Shaping a minibinder against an SCP2 domain-containing protein

The target is an SCP2 domain-containing protein from Chloroflexota, possibly a single domain of a longer chain.

Target sequence: MPKEELCMSIPFPSDQWIKAMMEDLNHSSSYEEAAKNWEGDFVFVIEPGGKLDKPVRLYMDLWHGKCRNAYQIPDGEVVNSAFRLSGPVAVWKKVMTKQLDPMQAMMTGQLKLTGNMAMVMRNVRAAKELVESCTRIPTEFPL

Starting minibinder, 67 residues: GFREREVRELRRAMERRGIPPARREQLLRALRFLLRMSPRVDAILDAMSYAEIFEVLESYYEVYVKQ

A model of the two together, with the target as the first chain:
Amino acid sequence: MPKEELCMSIPFPSDQWIKAMMEDLNHSSSYEEAAKNWEGDFVFVIEPGGKLDKPVRLYMDLWHGKCRNAYQIPDGEVVNSAFRLSGPVAVWKKVMTKQLDPMQAMMTGQLKLTGNMAMVMRNVRAAKELVESCTRIPTEFPL
Amino acid sequence: GFREREVRELRRAMERRGIPPARREQLLRALRFLLRMSPRVDAILDAMSYAEIFEVLESYYEVYVKQ
């Protein structure tokens, strides 16, 4: 490996990626504080675009400032969650790299939220800390 | 829509709850900021109680407006 490129990129979306996010969140005191009262799991749906040929679904069980479980949902498996957030991978990249504010993405429908919008909007700091976690993961986007 | 009429009603609700004038203006600044984020914000806020709206405005003030 080139010395200046020792950083290992993790493909997004993938099982490896969402597990890396779980590890980062569970070591983030700022996320733990911002989300200490949060109760609600998420299904994230990454819709095709660029080199991504089919949708990928990622799961996170967010509970009281921790992520209790995270994995890529196998094709065909039904997962019921408190929240579902879906949109094209290009939009996900913009949010995850702080080019588009996550609350604005949800309010404009660029990421489509299913679930209690008021609850999400009351927890803006937690949403921002989730994006901060994304920025700490060395990520390869399929774009 | 929620813009003009509901803003007046929200201000009256703040007054009835005894929210101090300086705090009312902070929350109204957050409201104006929030309404500019998307034309869909009106419908989103219409689905909330005033108690929920006040919580949202406090969060937005702290994160986006107070800086």

The site is mostly helical and rich in methionine. Target residues M103, M106, M107, M117, A118, M121 and V124 supply its nonpolar surface, while D101, Q104, T108, R122, R125 and K128 offer polar and charged groups. Every residue named here with a number above 100 is the target's, and the rest are the binder's. Every structure, and every gain, loss or tie, is estimated by computation rather than measured. Each step makes one or more swaps in the parent sequence, meaning the best design up to that point.

The first step is S38->G + I44->Y. The binder's S38, in a loop, hydrogen-bonds to the backbone of M107 and rests against M107 and T108, while I44, in helix 3, lies on M107 and M121. The pair scores above the start and is carried forward. G38 only grazes the target, and Y44 meets M107 and M117. The loop also settles differently: P39 reaches T108 and R40 makes a backbone-to-backbone hydrogen bond with M107, although L34, M37 and Y60 each lose a contact. Glycine may free the loop and tyrosine may cover the methionines better, but this step cannot separate the two.

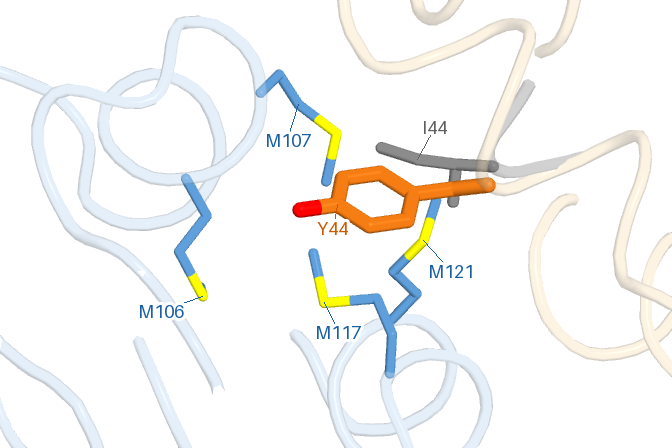
I44->Y near M106, M107, M117 and M121, with the old side chain gray, the new one orange and target residues blue. In every panel, a dashed line is a polar contact in that particular model; the text goes by what most predictions agree on, which may be fewer bonds.

Next, V41->A trims a helix 3 side chain that sits on M107. Predicted binding is improved, and A41 joins the parent sequence. Alanine just brushes M107, but the binder's L34 regains its contact there, so a smaller residue probably lets its neighbors close around that methionine.

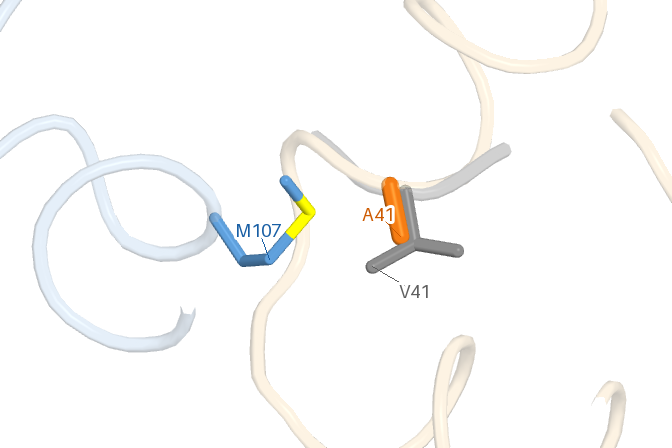
V41->A beside the target's M107.

M48->R changes a loop methionine that lies against A118 and M121. The variant scores far below the parent sequence and is dropped. The model cannot place it reliably on the target, so there are no new contacts to read. A charge on this nonpolar patch is the likely trouble.

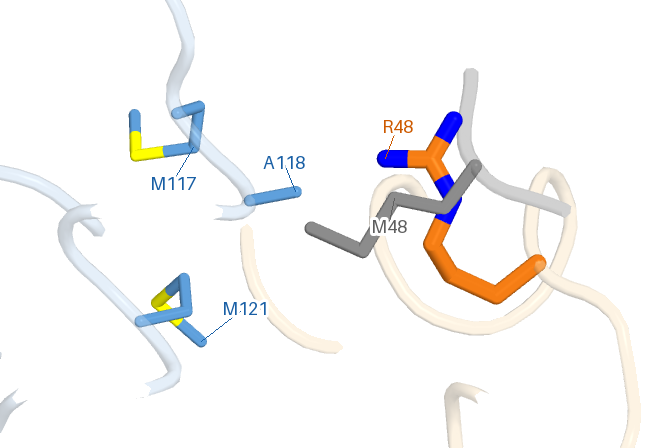
M48->R with the target's M117, A118 and M121.

In M37->Y + R40->F, the old M37 reaches from helix 2 to M103, Q104 and M107, and R40, in helix 3, touches M107 and G109 besides making its backbone bond. By the model, this design is far less likely to bind, and neither swap stays. No dependable complex emerges. The rigid rings may crowd the area around M107, though either swap could be responsible.

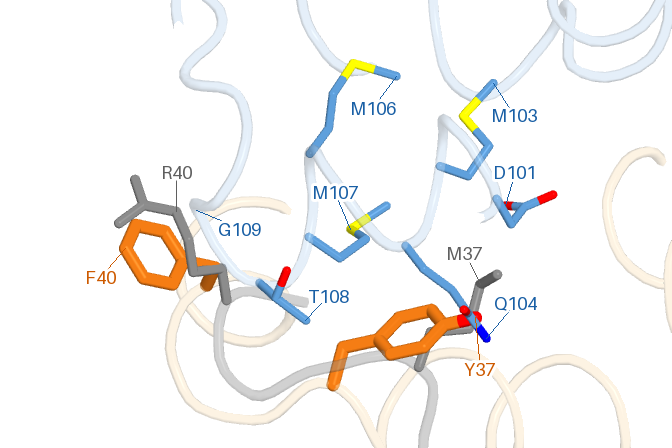
M37->Y + R40->F around the target's M103, Q104, M107 and G109.

Q26->E + Y44->R pairs a helix 2 position that has no lasting target contact with the tyrosine that now covers M107, M117 and M121. It underperforms badly in silico and is set aside. E26 stays clear of the interface, R44 keeps M107 and M117 but misses M121, and the binder's E52 leaves A118. Trading a ring for a charge among methionines seems the likelier cause, although the swaps are not tested separately.

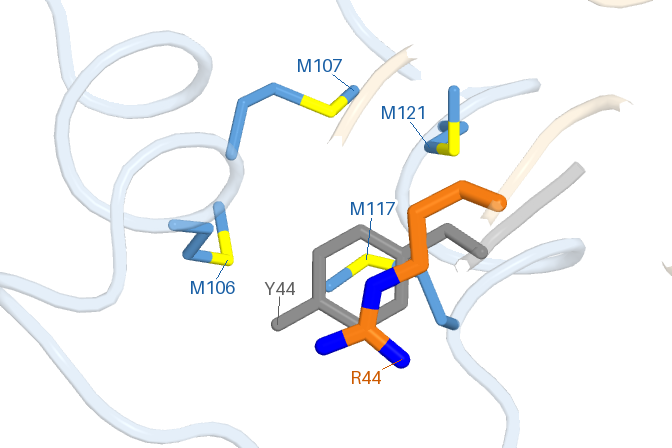
Y44->R among the target's M106, M107, M117 and M121.

E55->D shortens a helix 4 glutamate that lies along R122 and forms a salt bridge with it. Predicted binding is essentially unchanged, and E55 remains. Aspartate still touches R122 without the bridge, which suggests that this ion pair adds little, as is common where water competes for the charges.

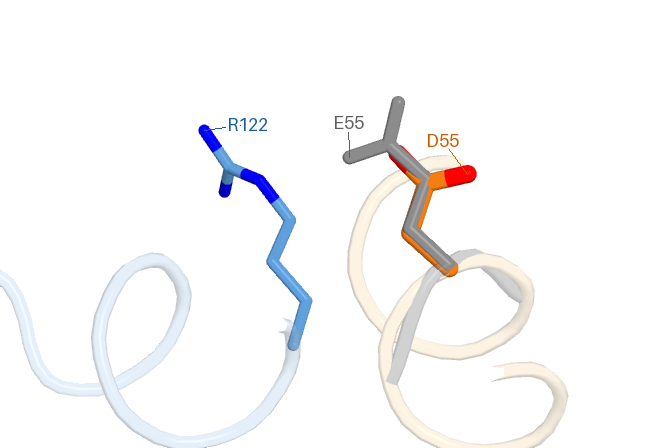
E55->D next to the target's R122.

Y60->F removes the hydroxyl from a helix 4 ring set against M103, M121 and V124. This variant outperforms the parent sequence in silico and replaces it. Phenylalanine touches the same residues, so the contacts alone do not explain the gain. Plausibly it avoids the cost of burying a polar group with no hydrogen-bond partner on the target.

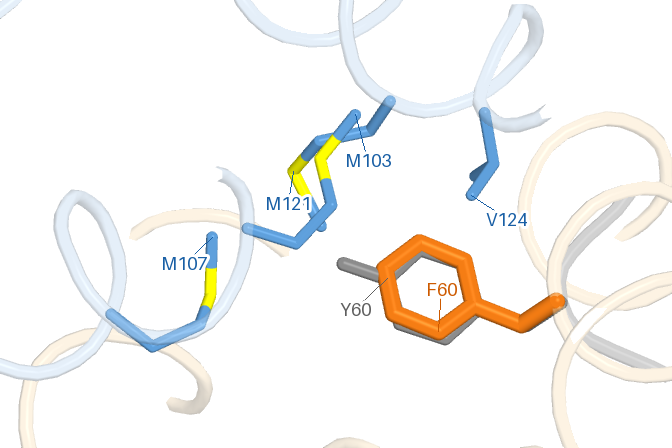
Y60->F amid the target's M103, M107, M121 and V124.

Further along helix 4, E62->T alters a residue that only skims R125. The two designs score about level, so E62 is retained. Threonine skims R125 too, as expected for a position at the margin of the interface.

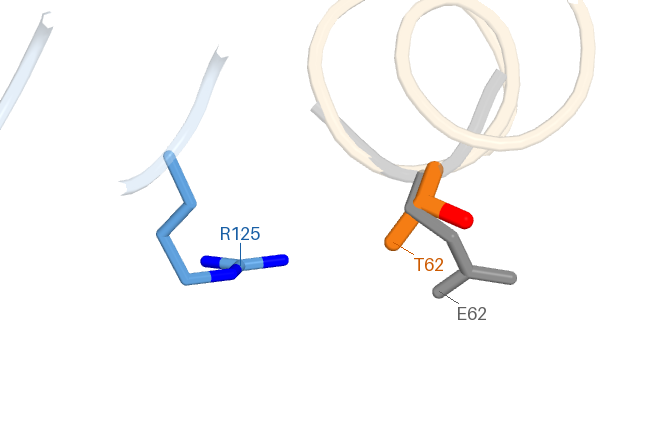
E62->T near the target's R125.

M48->R + E52->S changes both the loop methionine on A118 and M121 and a helix 4 glutamate touching A118. Predicted binding is sharply reduced, and the parent sequence stands. R48 reaches A118 but not M121, and the binder's V56 loses R122. New hydrogen bonds, from S52 to R122 and from S59 to the M121 backbone, evidently do not compensate. Since M48->R also fared poorly alone, the loss of nonpolar cover at position 48 is the simplest reading.

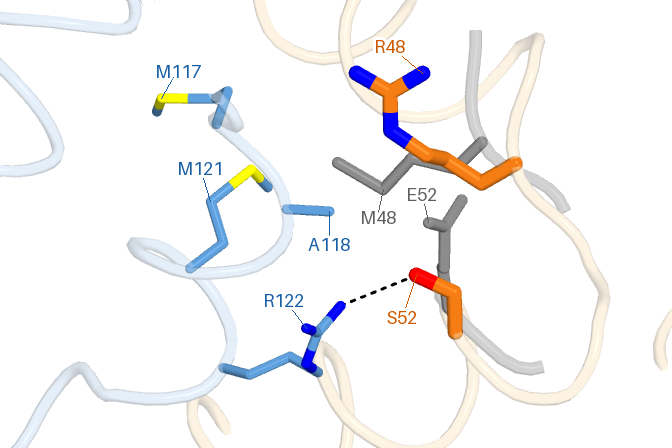
M48->R + E52->S with the target's M117, A118, M121 and R122.

Y64->H replaces a helix 4 tyrosine that hydrogen-bonds to D101 and leans on D101, M103 and V124. The model finds the variant about as likely to bind, and Y64 stays. Histidine keeps the hydrogen bond and gives up the packing, so that packing appears dispensable. Whether the bond itself matters is untested.

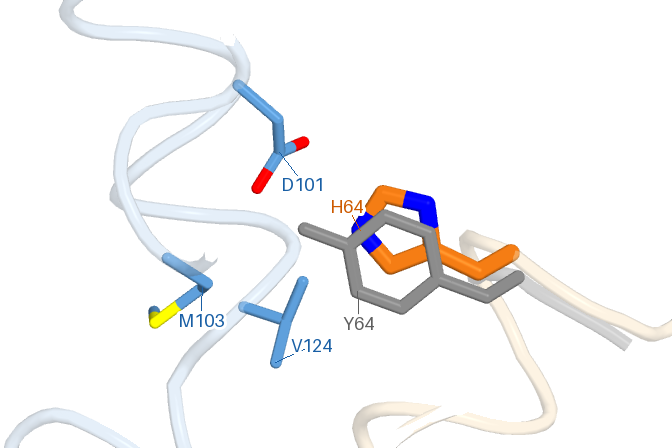
Y64->H beside the target's D101, M103 and V124.

With F60->R, the residue exchanged is the ring lying on M103, M121 and V124. The result scores far below the parent sequence and is discarded. Arginine still contacts M103 and V124 and bonds to the M121 backbone, but the surroundings shift. Y44 loses M121, and V56 and S59 lose interactions with R122, while M48 picks up M117 and V56 picks up A118. Burying a charge here is probably costly, consistent with phenylalanine being preferred even to tyrosine.

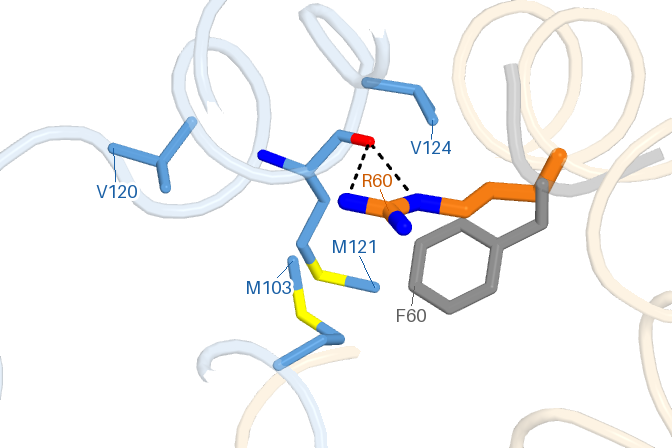
F60->R among the target's M103, V120, M121 and V124.

V63->Q puts a longer, polar side chain where helix 4 meets V124 and R125. Predicted binding holds steady, and the swap is not adopted. Q63 keeps both contacts and adds a backbone hydrogen bond with K128, which Y64 now touches as well. These additions may be too exposed to count for much.

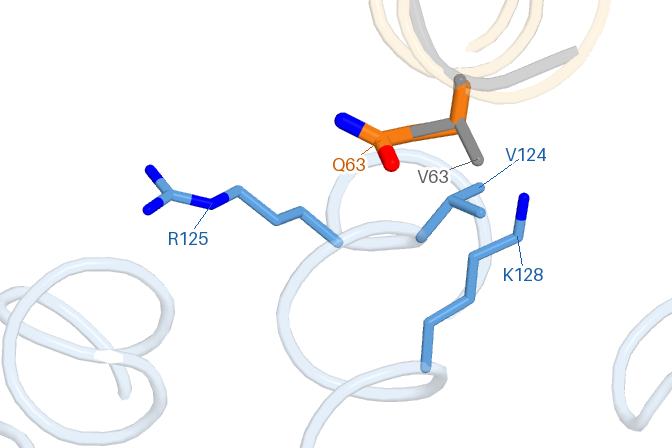
V63->Q with the target's V124, R125 and K128.

E62->G removes the side chain that glances off R125. In silico it performs much like the parent sequence, which is kept. Glycine makes no persistent target contact, and together with the threonine result this implies that position 62 contributes little.

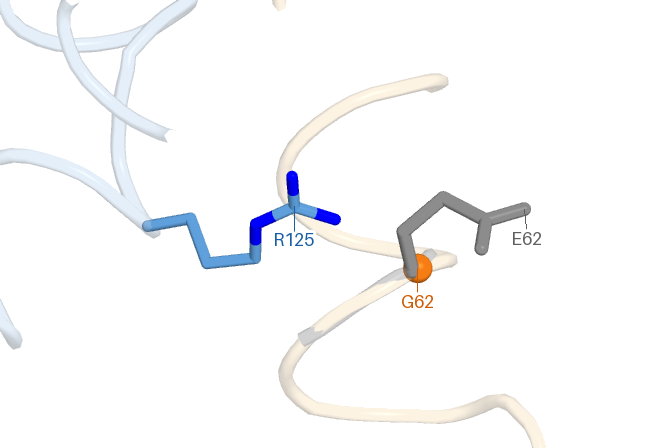
E62->G near the target's R125.

In M37->R + G38->S, the old methionine touches D101, M103, Q104 and M107 and has a backbone hydrogen bond with Q104, while the glycine grazes M107 and T108. Predicted binding falls steeply, so both swaps are left behind. R37 keeps only the backbone bond. S38 bonds to the M107 backbone, but P39 loses T108 and R40 loses both G109 and its backbone bond. The binder's E52 gains a salt bridge to R122, to no apparent avail. The lost methionine packing or the rearranged loop could be at fault.

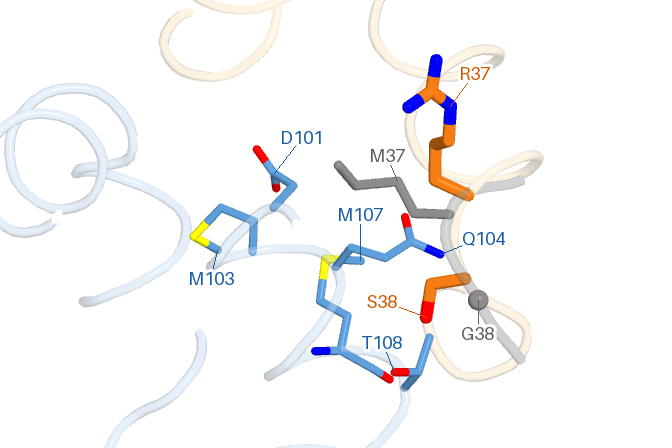
M37->R + G38->S around the target's D101, M103, Q104, M107 and T108.

G38->S alone restores the original serine in place of the glycine lightly touching M107 and T108. It scores about the same as the parent sequence, and G38 stays. Serine again bonds to the M107 backbone, while the P39 contact and the R40 backbone bond disappear, so the two loop arrangements look interchangeable. That points to M37->R as the damaging swap in the previous pair, and hints that I44->Y drove the first gain.

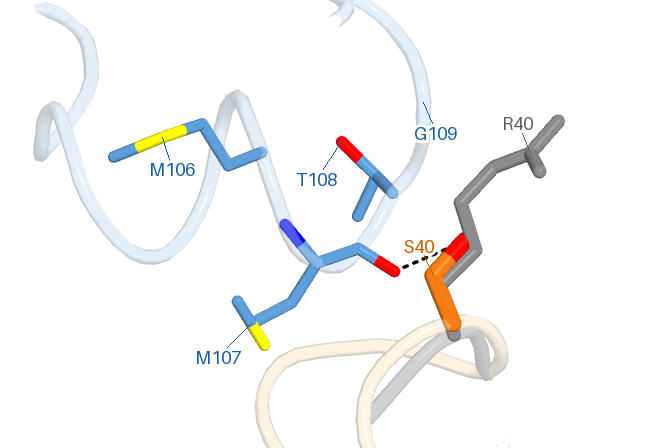
R40->S beside the target's M106, M107, T108 and G109.

Correction of order: the step just described follows R40->S, which replaces the helix 3 arginine touching M107 and G109 and bonded backbone to backbone with M107. With R40->S, predicted binding is about unchanged, and R40 is retained. Serine preserves that bond and the M107 contact and adds its own hydrogen bond to the M107 backbone, so the long arginine side chain seems unnecessary. Both steps are made from the same parent sequence.

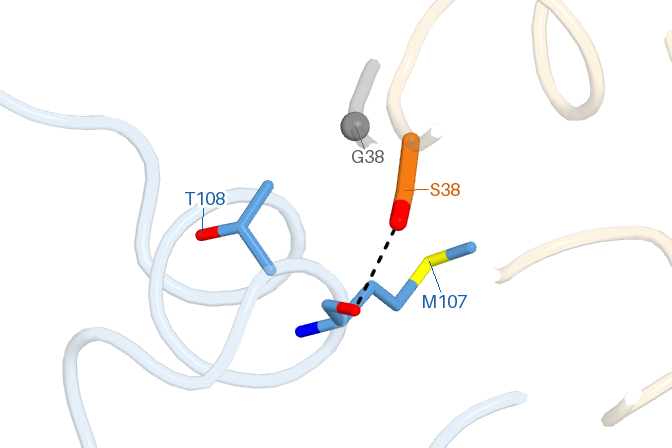
G38->S beside the target's M107 and T108.

The best design carries S38->G + V41->A + I44->Y + Y60->F. It scores far above the start, and the model is confident of its interface.

Final sequence: GFREREVRELRRAMERRGIPPARREQLLRALRFLLRMGPRADAYLDAMSYAEIFEVLESFYEVYVKQ

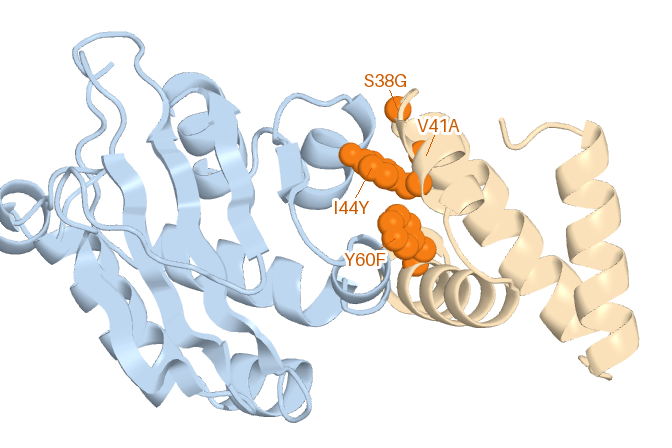
The final complex, with the target pale blue, the binder pale orange and the side chains that differ from the start as orange spheres.

The predictions favor a binder that covers the target's methionines, especially M107 and M121, with uncharged, largely nonpolar side chains. The interface appears to rest on methionines at binder positions 37 and 48, a tyrosine at 44 that in the final model also bonds to the M106 backbone, and a phenylalanine at 60, with L34 and V56 alongside. Position 41 does better with alanine than with valine. There is more freedom elsewhere: glycine or serine serves at 38, arginine or serine at 40, and the swaps tried at 55, 62, 63 and 64 make little computed difference. What the predictions disfavor is arginine at 48 or 60, and probably at 37 and 44, as well as aromatic rings at 37 and 40 together. Extra hydrogen bonds and salt bridges are not expected to make up for lost nonpolar packing.